The target is UPF0125 protein IPMB12_04405 from Orbaceae, possibly just one domain of it.

Target sequence: MINIEVIYALPEQSYAQTLQVNEGCTIQDAITQSGILQQVHLELPPYAVGIWGRRAQLEDLVKDGDRIEIYRELLDDPKEIRRRRGVMKRK

Starting nanobody, numbered sequentially along the chain: QVQLQESGGGLVQAGGSLRLSCTTSGLTSSLGVLSWFRQAPGEEREFVGAISLSNGRTDYADSVKGRFTISRDNAKNTFYLQMNSLKTEDTAVYYCAASELLYSRGIDSEQYWGQGTQVTVSS

Here is the predicted structure of the unmutated complex.
Amino acid sequence: MINIEVIYALPEQSYAQTLQVNEGCTIQDAITQSGILQQVHLELPPYAVGIWGRRAQLEDLVKDGDRIEIYRELLDDPKEIRRRRGVMKRK
Amino acid sequence: QVQLQESGGGLVQAGGSLRLSCTTSGLTSSLGVLSWFRQAPGEEREFVGAISLSNGRTDYADSVKGRFTISRDNAKNTFYLQMNSLKTEDTAVYYCAASELLYSRGIDSEQYWGQGTQVTVSS
Repeated sequence: MINIEVIYALPEQSYAQTLQVNEGCTIQDAITQSGILQQVHLELPPYAVGIWGRRAQLEDLVKDGDRIEIYRELLDDPKEIRRRRGVMKRK
Repeated sequence: QVQLQESGGGLVQAGGSLRLSCTTSGLTSSLGVLSWFRQAPGEEREFVGAISLSNGRTDYADSVKGRFTISRDNAKNTFYLQMNSLKTEDTAVYYCAASELLYSRGIDSEQYWGQGTQVTVSS
């Protein structure tokens, strides 16, 4: 089993959970097992995630000592807005 | 506004040591990450290591583990990269960076960078 940390930060408050997970655990699995999504009322997918301040993907495997970060989405990013509009316009 | 300034770069022989400093100002989040990156000519910028602002935990790229150490002096708003057992492959411009981890754009757009300091390791 490996030790990891899951973080979600707001300007006035942060949420952090430490947990042990099995080897082969993905970032998505780690976030789900942490219970942090219920604690902060987040629904996946996709909020952006990272490890140690570097962007990562939910399918990436975690390793011992990983600091998993869940980021808030900035809706004023033109590329992100167009990507969301494209998905919503689908068929 | 977050500002970062590196210092301590220079020329050093292989097997030698060098300490880089990064002075920070304007950081507002205690949950952020301070990082070192490096870039050799013609290469992409490469992660070197990071330190958590909240608990002091560190992470390092495999290529530098056991040789490089990151530390922080909160009283001076400075963090350091101690580089030991230097190799010619460590020759690069070294950048410090800060991420405040508030928004998804913080990885791409709210990550703040210094101007870089050159490290040259001669054989």

All structures and binding outcomes here are computational predictions, and none has been measured.

The first design applies S52Y, R57K, T58I and I107F to the starting nanobody, and the modelled interaction gets weaker. Originally, the binder's Ser52 and Arg57 in CDR2 rest against the target's Trp52, and Arg57 also forms a salt bridge with target Glu5 and a hydrogen bond to the Gly65 backbone. Ile107 in CDR3 lies against target Arg55 and Tyr71. Lysine keeps arginine's charge but has less reach and fewer hydrogen-bonding options, which may matter here. The variant cannot be placed reliably, so the starting sequence remains the current lead.

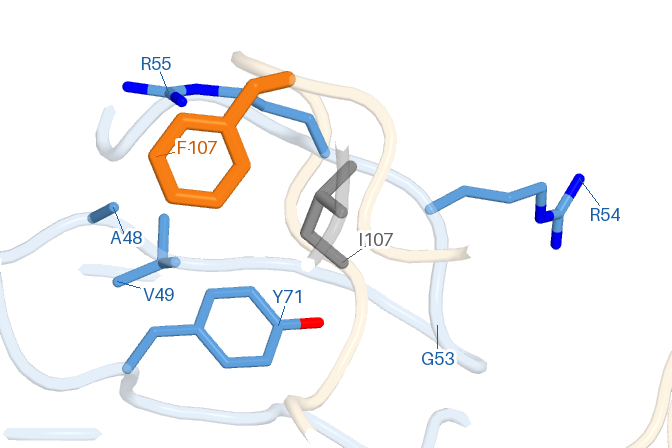
I107F on the earlier pose near target Arg55 and Tyr71, with the old side chain gray, the new one orange and target residues blue. Dashes in these pictures mark polar contacts in a single prediction; the text counts only contacts that most of the models share.

Next come Y103R and E110A in CDR3, and the predicted effect is positive. Tyr103 gives up its contact with the target's Leu74, and neither new side chain touches the target consistently. Nearby, the binder's Leu101 picks up target Ala9 and Leu102 picks up Ala9 and Leu10, while Ser104 loses a backbone hydrogen bond to target Arg72. The loop may be settling into better hydrophobic packing, though neither replacement can be credited alone. Both carry forward into the current lead.

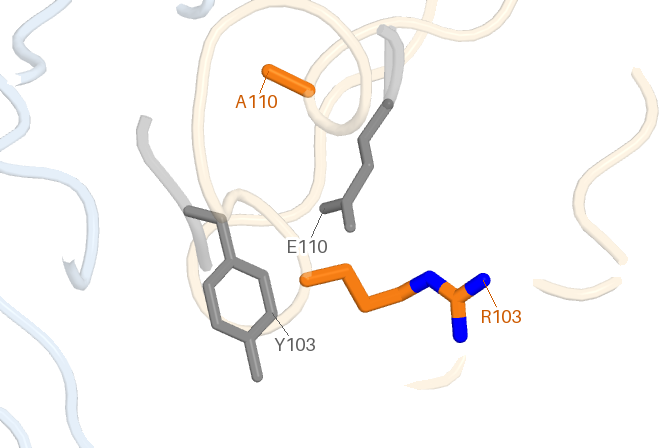
Y103R and E110A, with the old binder overlaid on the new pose and no target residue close enough to draw.

With V33R, L53F, S104N and S109I, the design scores far below the current lead. The binder's Val33 in CDR1 normally sits against target Trp52, Gly53 and Arg67, and Ser104 against target Tyr71. Positions 53 and 109 have no lasting contacts. A long, positive side chain at 33 could both crowd that site and repel Arg67, but there is no dependable pose to confirm it.

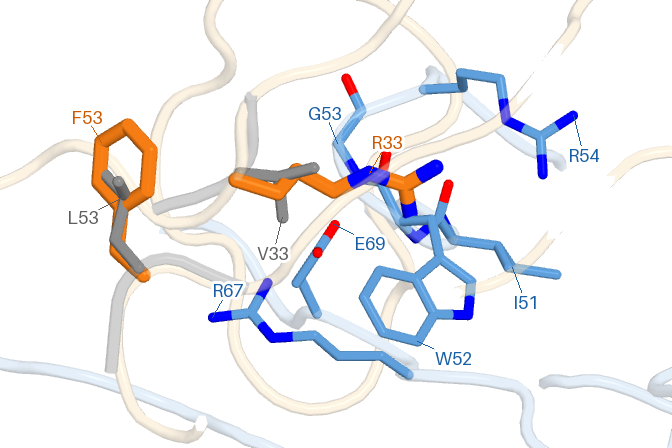
V33R and L53F overlaid on the earlier pose, with target Trp52, Gly53 and Arg67.

The combination A50L, S52W, T58K and G106Y is predicted to be strongly deleterious. In the current lead, the binder's Ala50 and Ser52 both lie against the target's Trp52, Thr58 grazes it, and Gly106 grazes target Ala48. Every replacement adds bulk, and the model finds no convincing arrangement. My inference is that the space around the target's indole ring suits small side chains.

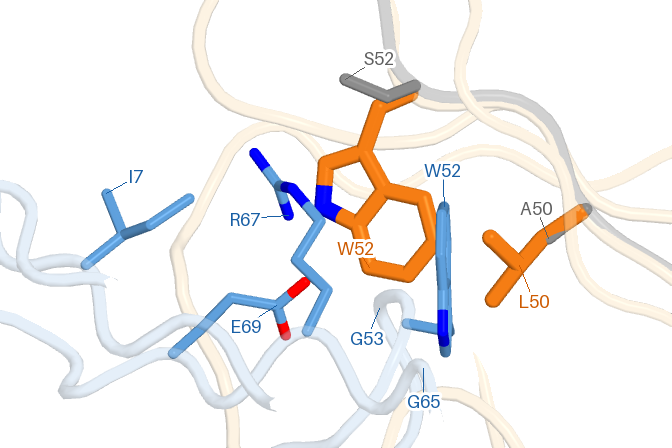
S52W and A50L on the earlier pose, around target Trp52 and Arg67.

Changing CDR2 with N55R, R57S, T58Y and D59M weakens the modelled interaction. Serine is too short to reproduce Arg57's links to target Glu5 and Gly65, and methionine cannot keep Asp59's salt bridge to target Lys63, although it removes a negative charge near target Asp66. Binder Asn55 and Thr58 had only marginal contacts. Losing Arg57 is a plausible cause, but the new pose is too uncertain to tell.

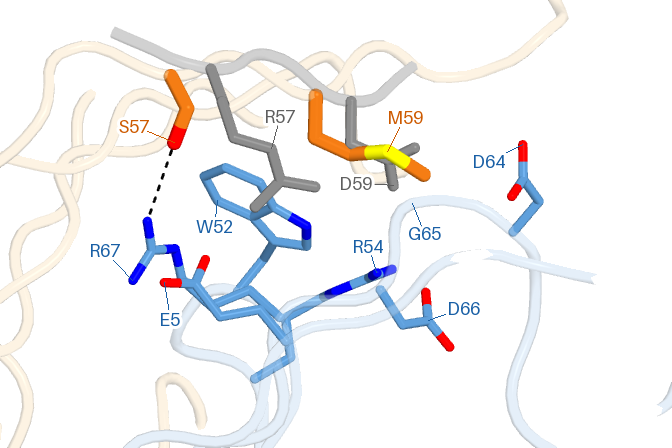
D59M and R57S with target Glu5, Trp52, Gly65 and Asp66.

S35T with D108P scores below the current lead. Threonine at binder position 35 skims the target's Trp52 just as serine did, and Pro108 gains a contact with target Tyr71 where aspartate had no regular partner. These contacts do not explain the drop, though proline might restrict CDR3 unhelpfully.

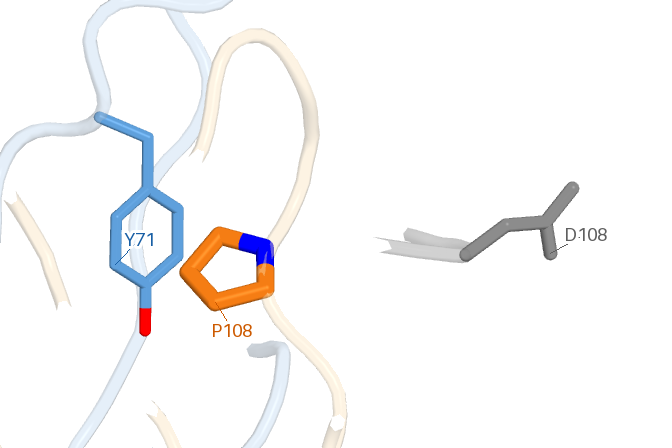
D108P beside target Tyr71, with the old binder overlaid on the new pose.

G106P and I107G together are predicted to be roughly neutral. The binder's Pro106 leans on target Arg55, whereas glycine only brushed target Ala48. Position 107 makes slight contact with Arg55 as either isoleucine or glycine, suggesting that its side chain contributes little at this stage. The current lead is unchanged.

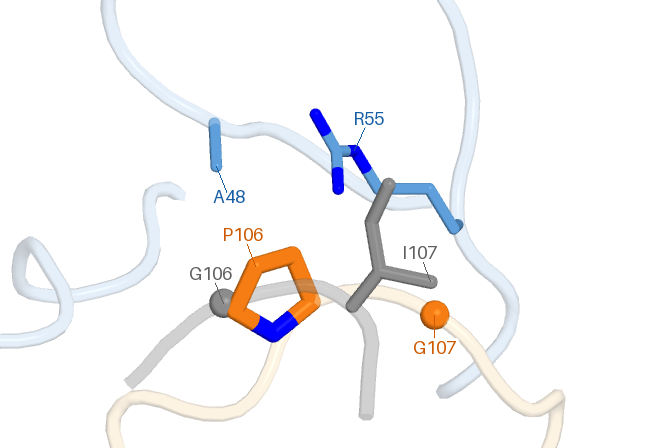
G106P and I107G near target Ala48 and Arg55.

For I51E, T58M, L101Q and R105H, the predicted effect is negative. The binder's Leu101 spans target Ile7, Ala9, Glu69 and Tyr71, while glutamine keeps only Ala9 and Glu69. His105 loses arginine's salt bridge to target Asp77 and most of its contact with Leu74, although it also removes a positive charge near target Arg72. Positions 51 and 58 stay peripheral, and Arg57 gains packing against target Gly65. The poorer CDR3 contacts seem the likeliest cause, since polar glutamine is a weak substitute for leucine on a largely hydrophobic patch.

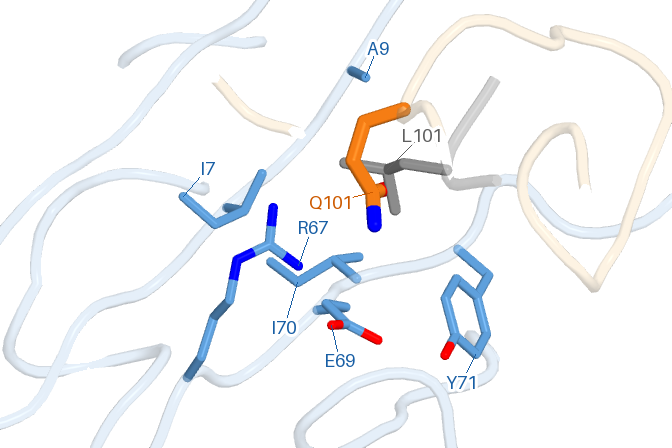
L101Q with target Ile7, Ala9, Glu69 and Tyr71.

The modelled interaction also gets weaker with S99D and R105H. Binder Ser99 lies at the edge of target Gly53, where a charge might be hard to accommodate, and histidine again displaces the arginine that reaches target Leu74 and Asp77. No trustworthy pose emerges. Both designs containing His105 fall behind, but neither tests it alone.

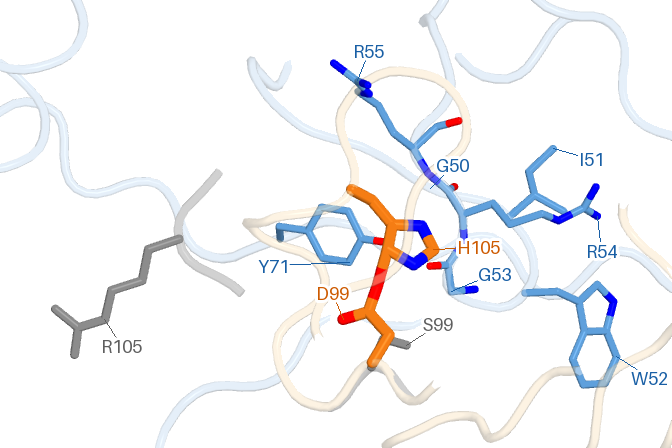
R105H and S99D on the earlier pose, near target Gly53, Arg55 and Tyr71.

Pairing V33S with S99F gives a design that scores below the current lead. Serine removes hydrophobic surface from the binder residue touching target Trp52, Gly53 and Arg67, while phenylalanine adds a large ring near Gly53. The binding mode is unresolved, so either could be responsible. Together with the earlier arginine variant, this is consistent with position 33 preferring a compact nonpolar side chain.

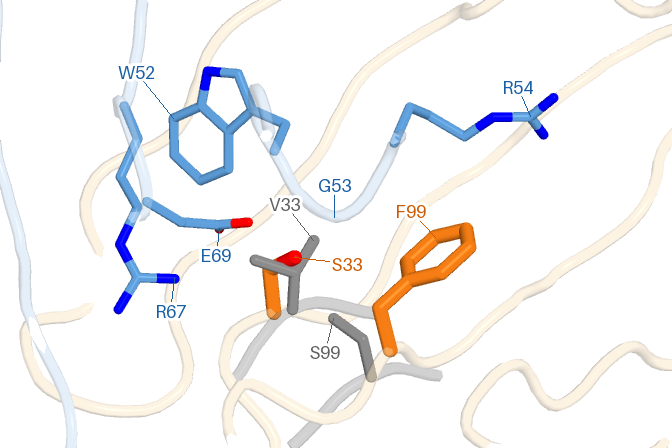
V33S and S99F with target Trp52, Gly53 and Arg67.

N55W plus R57Q has a large negative predicted effect. Glutamine cannot form the binder's Arg57 salt bridge to target Glu5, and tryptophan adds bulk where Asn55 only just reached that glutamate. The complex cannot be modelled with confidence. Lysine, serine and glutamine at 57 have all appeared in poorer designs, which points to arginine's particular shape as well as its charge, although other replacements were always present.

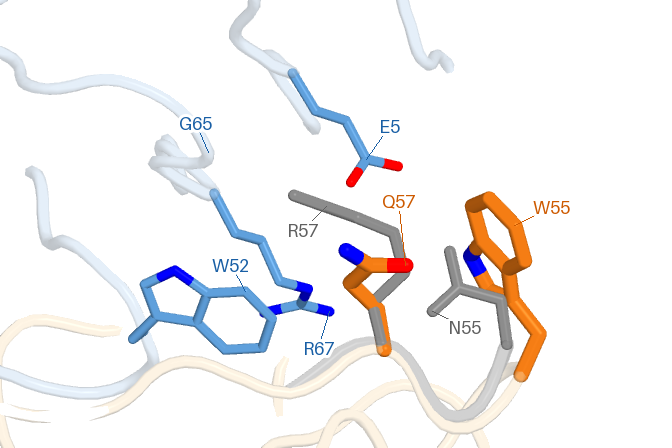
R57Q and N55W on the earlier pose, with target Glu5, Trp52 and Gly65.

G32F and N55D are predicted to be deleterious as a pair. The binder's Gly32 is in glancing contact with target Arg67, and Asn55 with target Glu5. Phenylalanine may crowd or reshape CDR1, and aspartate may repel Glu5, but without a reliable pose both ideas are tentative.

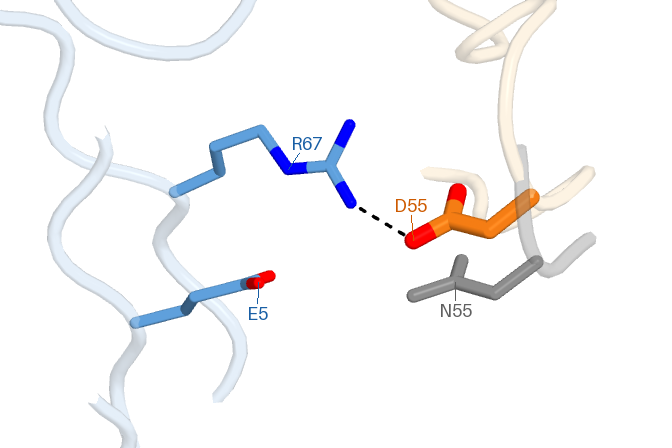
N55D near target Glu5 and Arg67.

With G32W and S104T, the modelled interaction gets much weaker. Another aromatic ring replaces the binder's Gly32 near target Arg67, and threonine adds a branch where Ser104 meets target Tyr71. The model again settles on no clear pose. Both designs with a ring at 32 suggest a need for glycine's small size or flexibility, though Thr104 may contribute here.

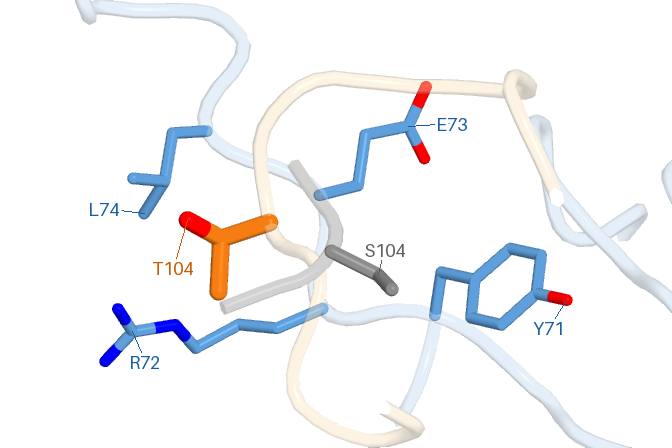
S104T on the earlier pose, beside target Tyr71 and Arg72.

The design carrying S52D, D59V, I107G and S109D scores far above the current lead. The binder's Asp52 keeps serine's contact with target Trp52 and adds a salt bridge to Arg67, despite lying near the negative Glu5. Val59 also stays against Trp52, giving up the salt bridge to target Lys63 but removing the like charge beside Asp66.

In CDR3, Asp109 now rests on the target's Arg55 and forms a salt bridge with it, where serine had no stable contact. Gly107 still only brushes Arg55, while the neighboring Asp108 gains a backbone-to-backbone hydrogen bond with it. Matching two target arginines with short acidic side chains probably explains much of the predicted gain. All four replacements join the current lead.

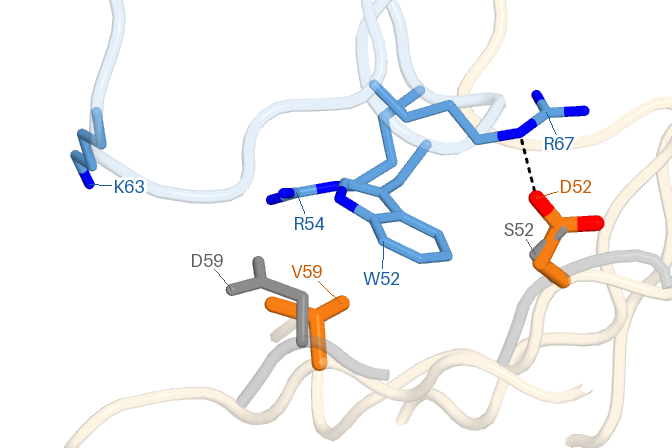
S52D and D59V with target Trp52, Lys63 and Arg67.

D52S, V59D, S104G and G107I, which include three reversions, are predicted to be strongly deleterious. Binder Ser52 loses the salt bridge to target Arg67, Asp59 returns to its mixed surroundings of target Lys63 and Asp66, and Gly104 loses target Tyr71. Asp108 swaps its backbone bond to target Arg55 for a salt bridge. Ile107 gains contacts with target Arg55 and Tyr71, and Leu31 a backbone hydrogen bond to target Arg67, but these evidently do not compensate.

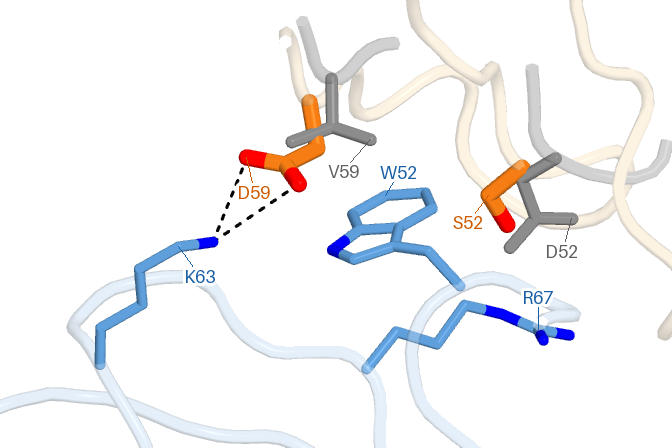
D52S and V59D near target Trp52, Lys63 and Arg67.

Reverting only D52S and G107I likewise makes the modelled interaction much weaker, even with Val59 and Asp109 retained. Binder Ser52 touches target Trp52 but no longer engages Arg67, while Ile107 is as marginal against target Arg55 as glycine was. New hydrogen bonds from Leu31 to target Arg67 and from Ser99 to the target's Gly53 backbone do not make up the difference. Since I107G was earlier part of a neutral pair, losing Asp52 is the likelier cause, though it is not isolated.

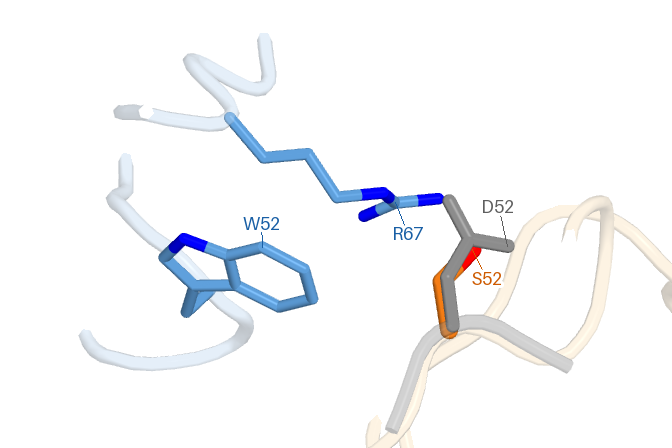
D52S with target Trp52 and Arg67.

The set V59I, L102R, D108L and D109E scores below the current lead, and the pose shifts. The binder's Leu102 had covered target Ala9, Leu10 and Pro11, with a backbone hydrogen bond to Arg72, whereas arginine only skims Ala9 and Pro11. Leu108 touches target Arg72 and Glu73 but loses aspartate's backbone bond to Arg55 and salt bridge to Lys91. Glu109 keeps the target Arg55 salt bridge and reaches Tyr71, and Ile59 adds target Gly65. The losses at 102 and 108 therefore look like the main cost.

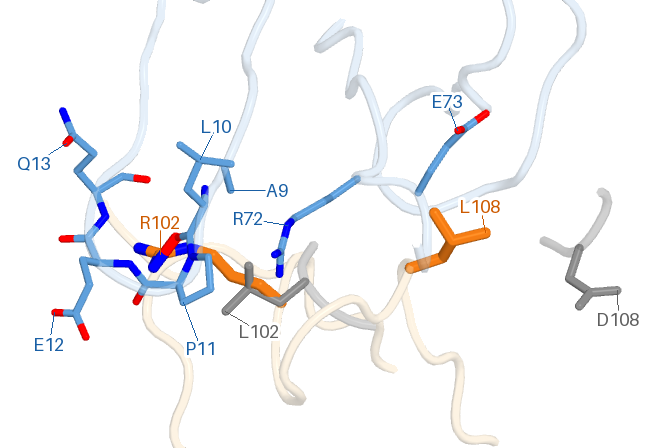
D108L and L102R near target Ala9, Pro11, Arg72 and Glu73, with the old binder overlaid on the new pose.

The best design overall carries S52D, D59V, Y103R, I107G, S109D and E110A. It scores far above the starting nanobody, with moderate confidence in its predicted interface.

Final sequence: QVQLQESGGGLVQAGGSLRLSCTTSGLTSSLGVLSWFRQAPGEEREFVGAIDLSNGRTVYADSVKGRFTISRDNAKNTFYLQMNSLKTEDTAVYYCAASELLRSRGGDDAQYWGQGTQVTVSS

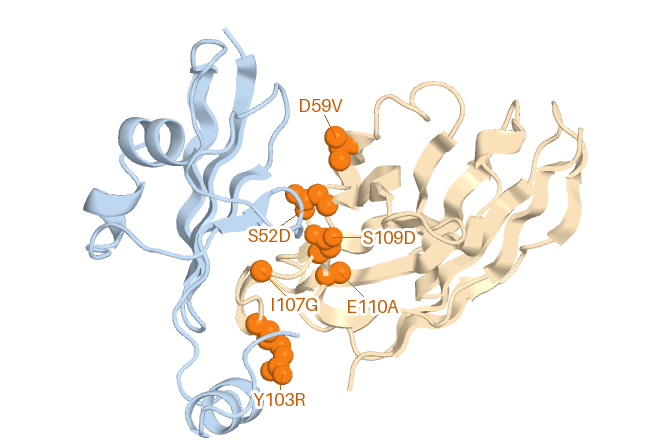
The whole final complex, with the target pale blue, the binder pale orange and side chains that differ from the start as orange spheres.

For this target, the predictions favor compact binder residues around its Trp52, namely Val33, Ala50, Asp52 and Val59, with framework Phe37 and Phe47 against its Arg54. They favor well-placed charges: binder Asp52 for target Arg67, Arg57 for target Glu5, Asp109 for target Arg55 and Asp108 for target Lys91. In CDR3, they favor leucines at 101 and 102 covering the target's Ile7, Ala9, Leu10, Pro11 and Tyr71, supported by Ser104 on target Tyr71 and Arg105 on target Leu74.

They disfavor aromatic bulk at binder positions 32 and 52, replacing Val33 or Arg57, and polar side chains at 101 or 102. Every design changes several positions at once, so each of these preferences is an inference from combinations.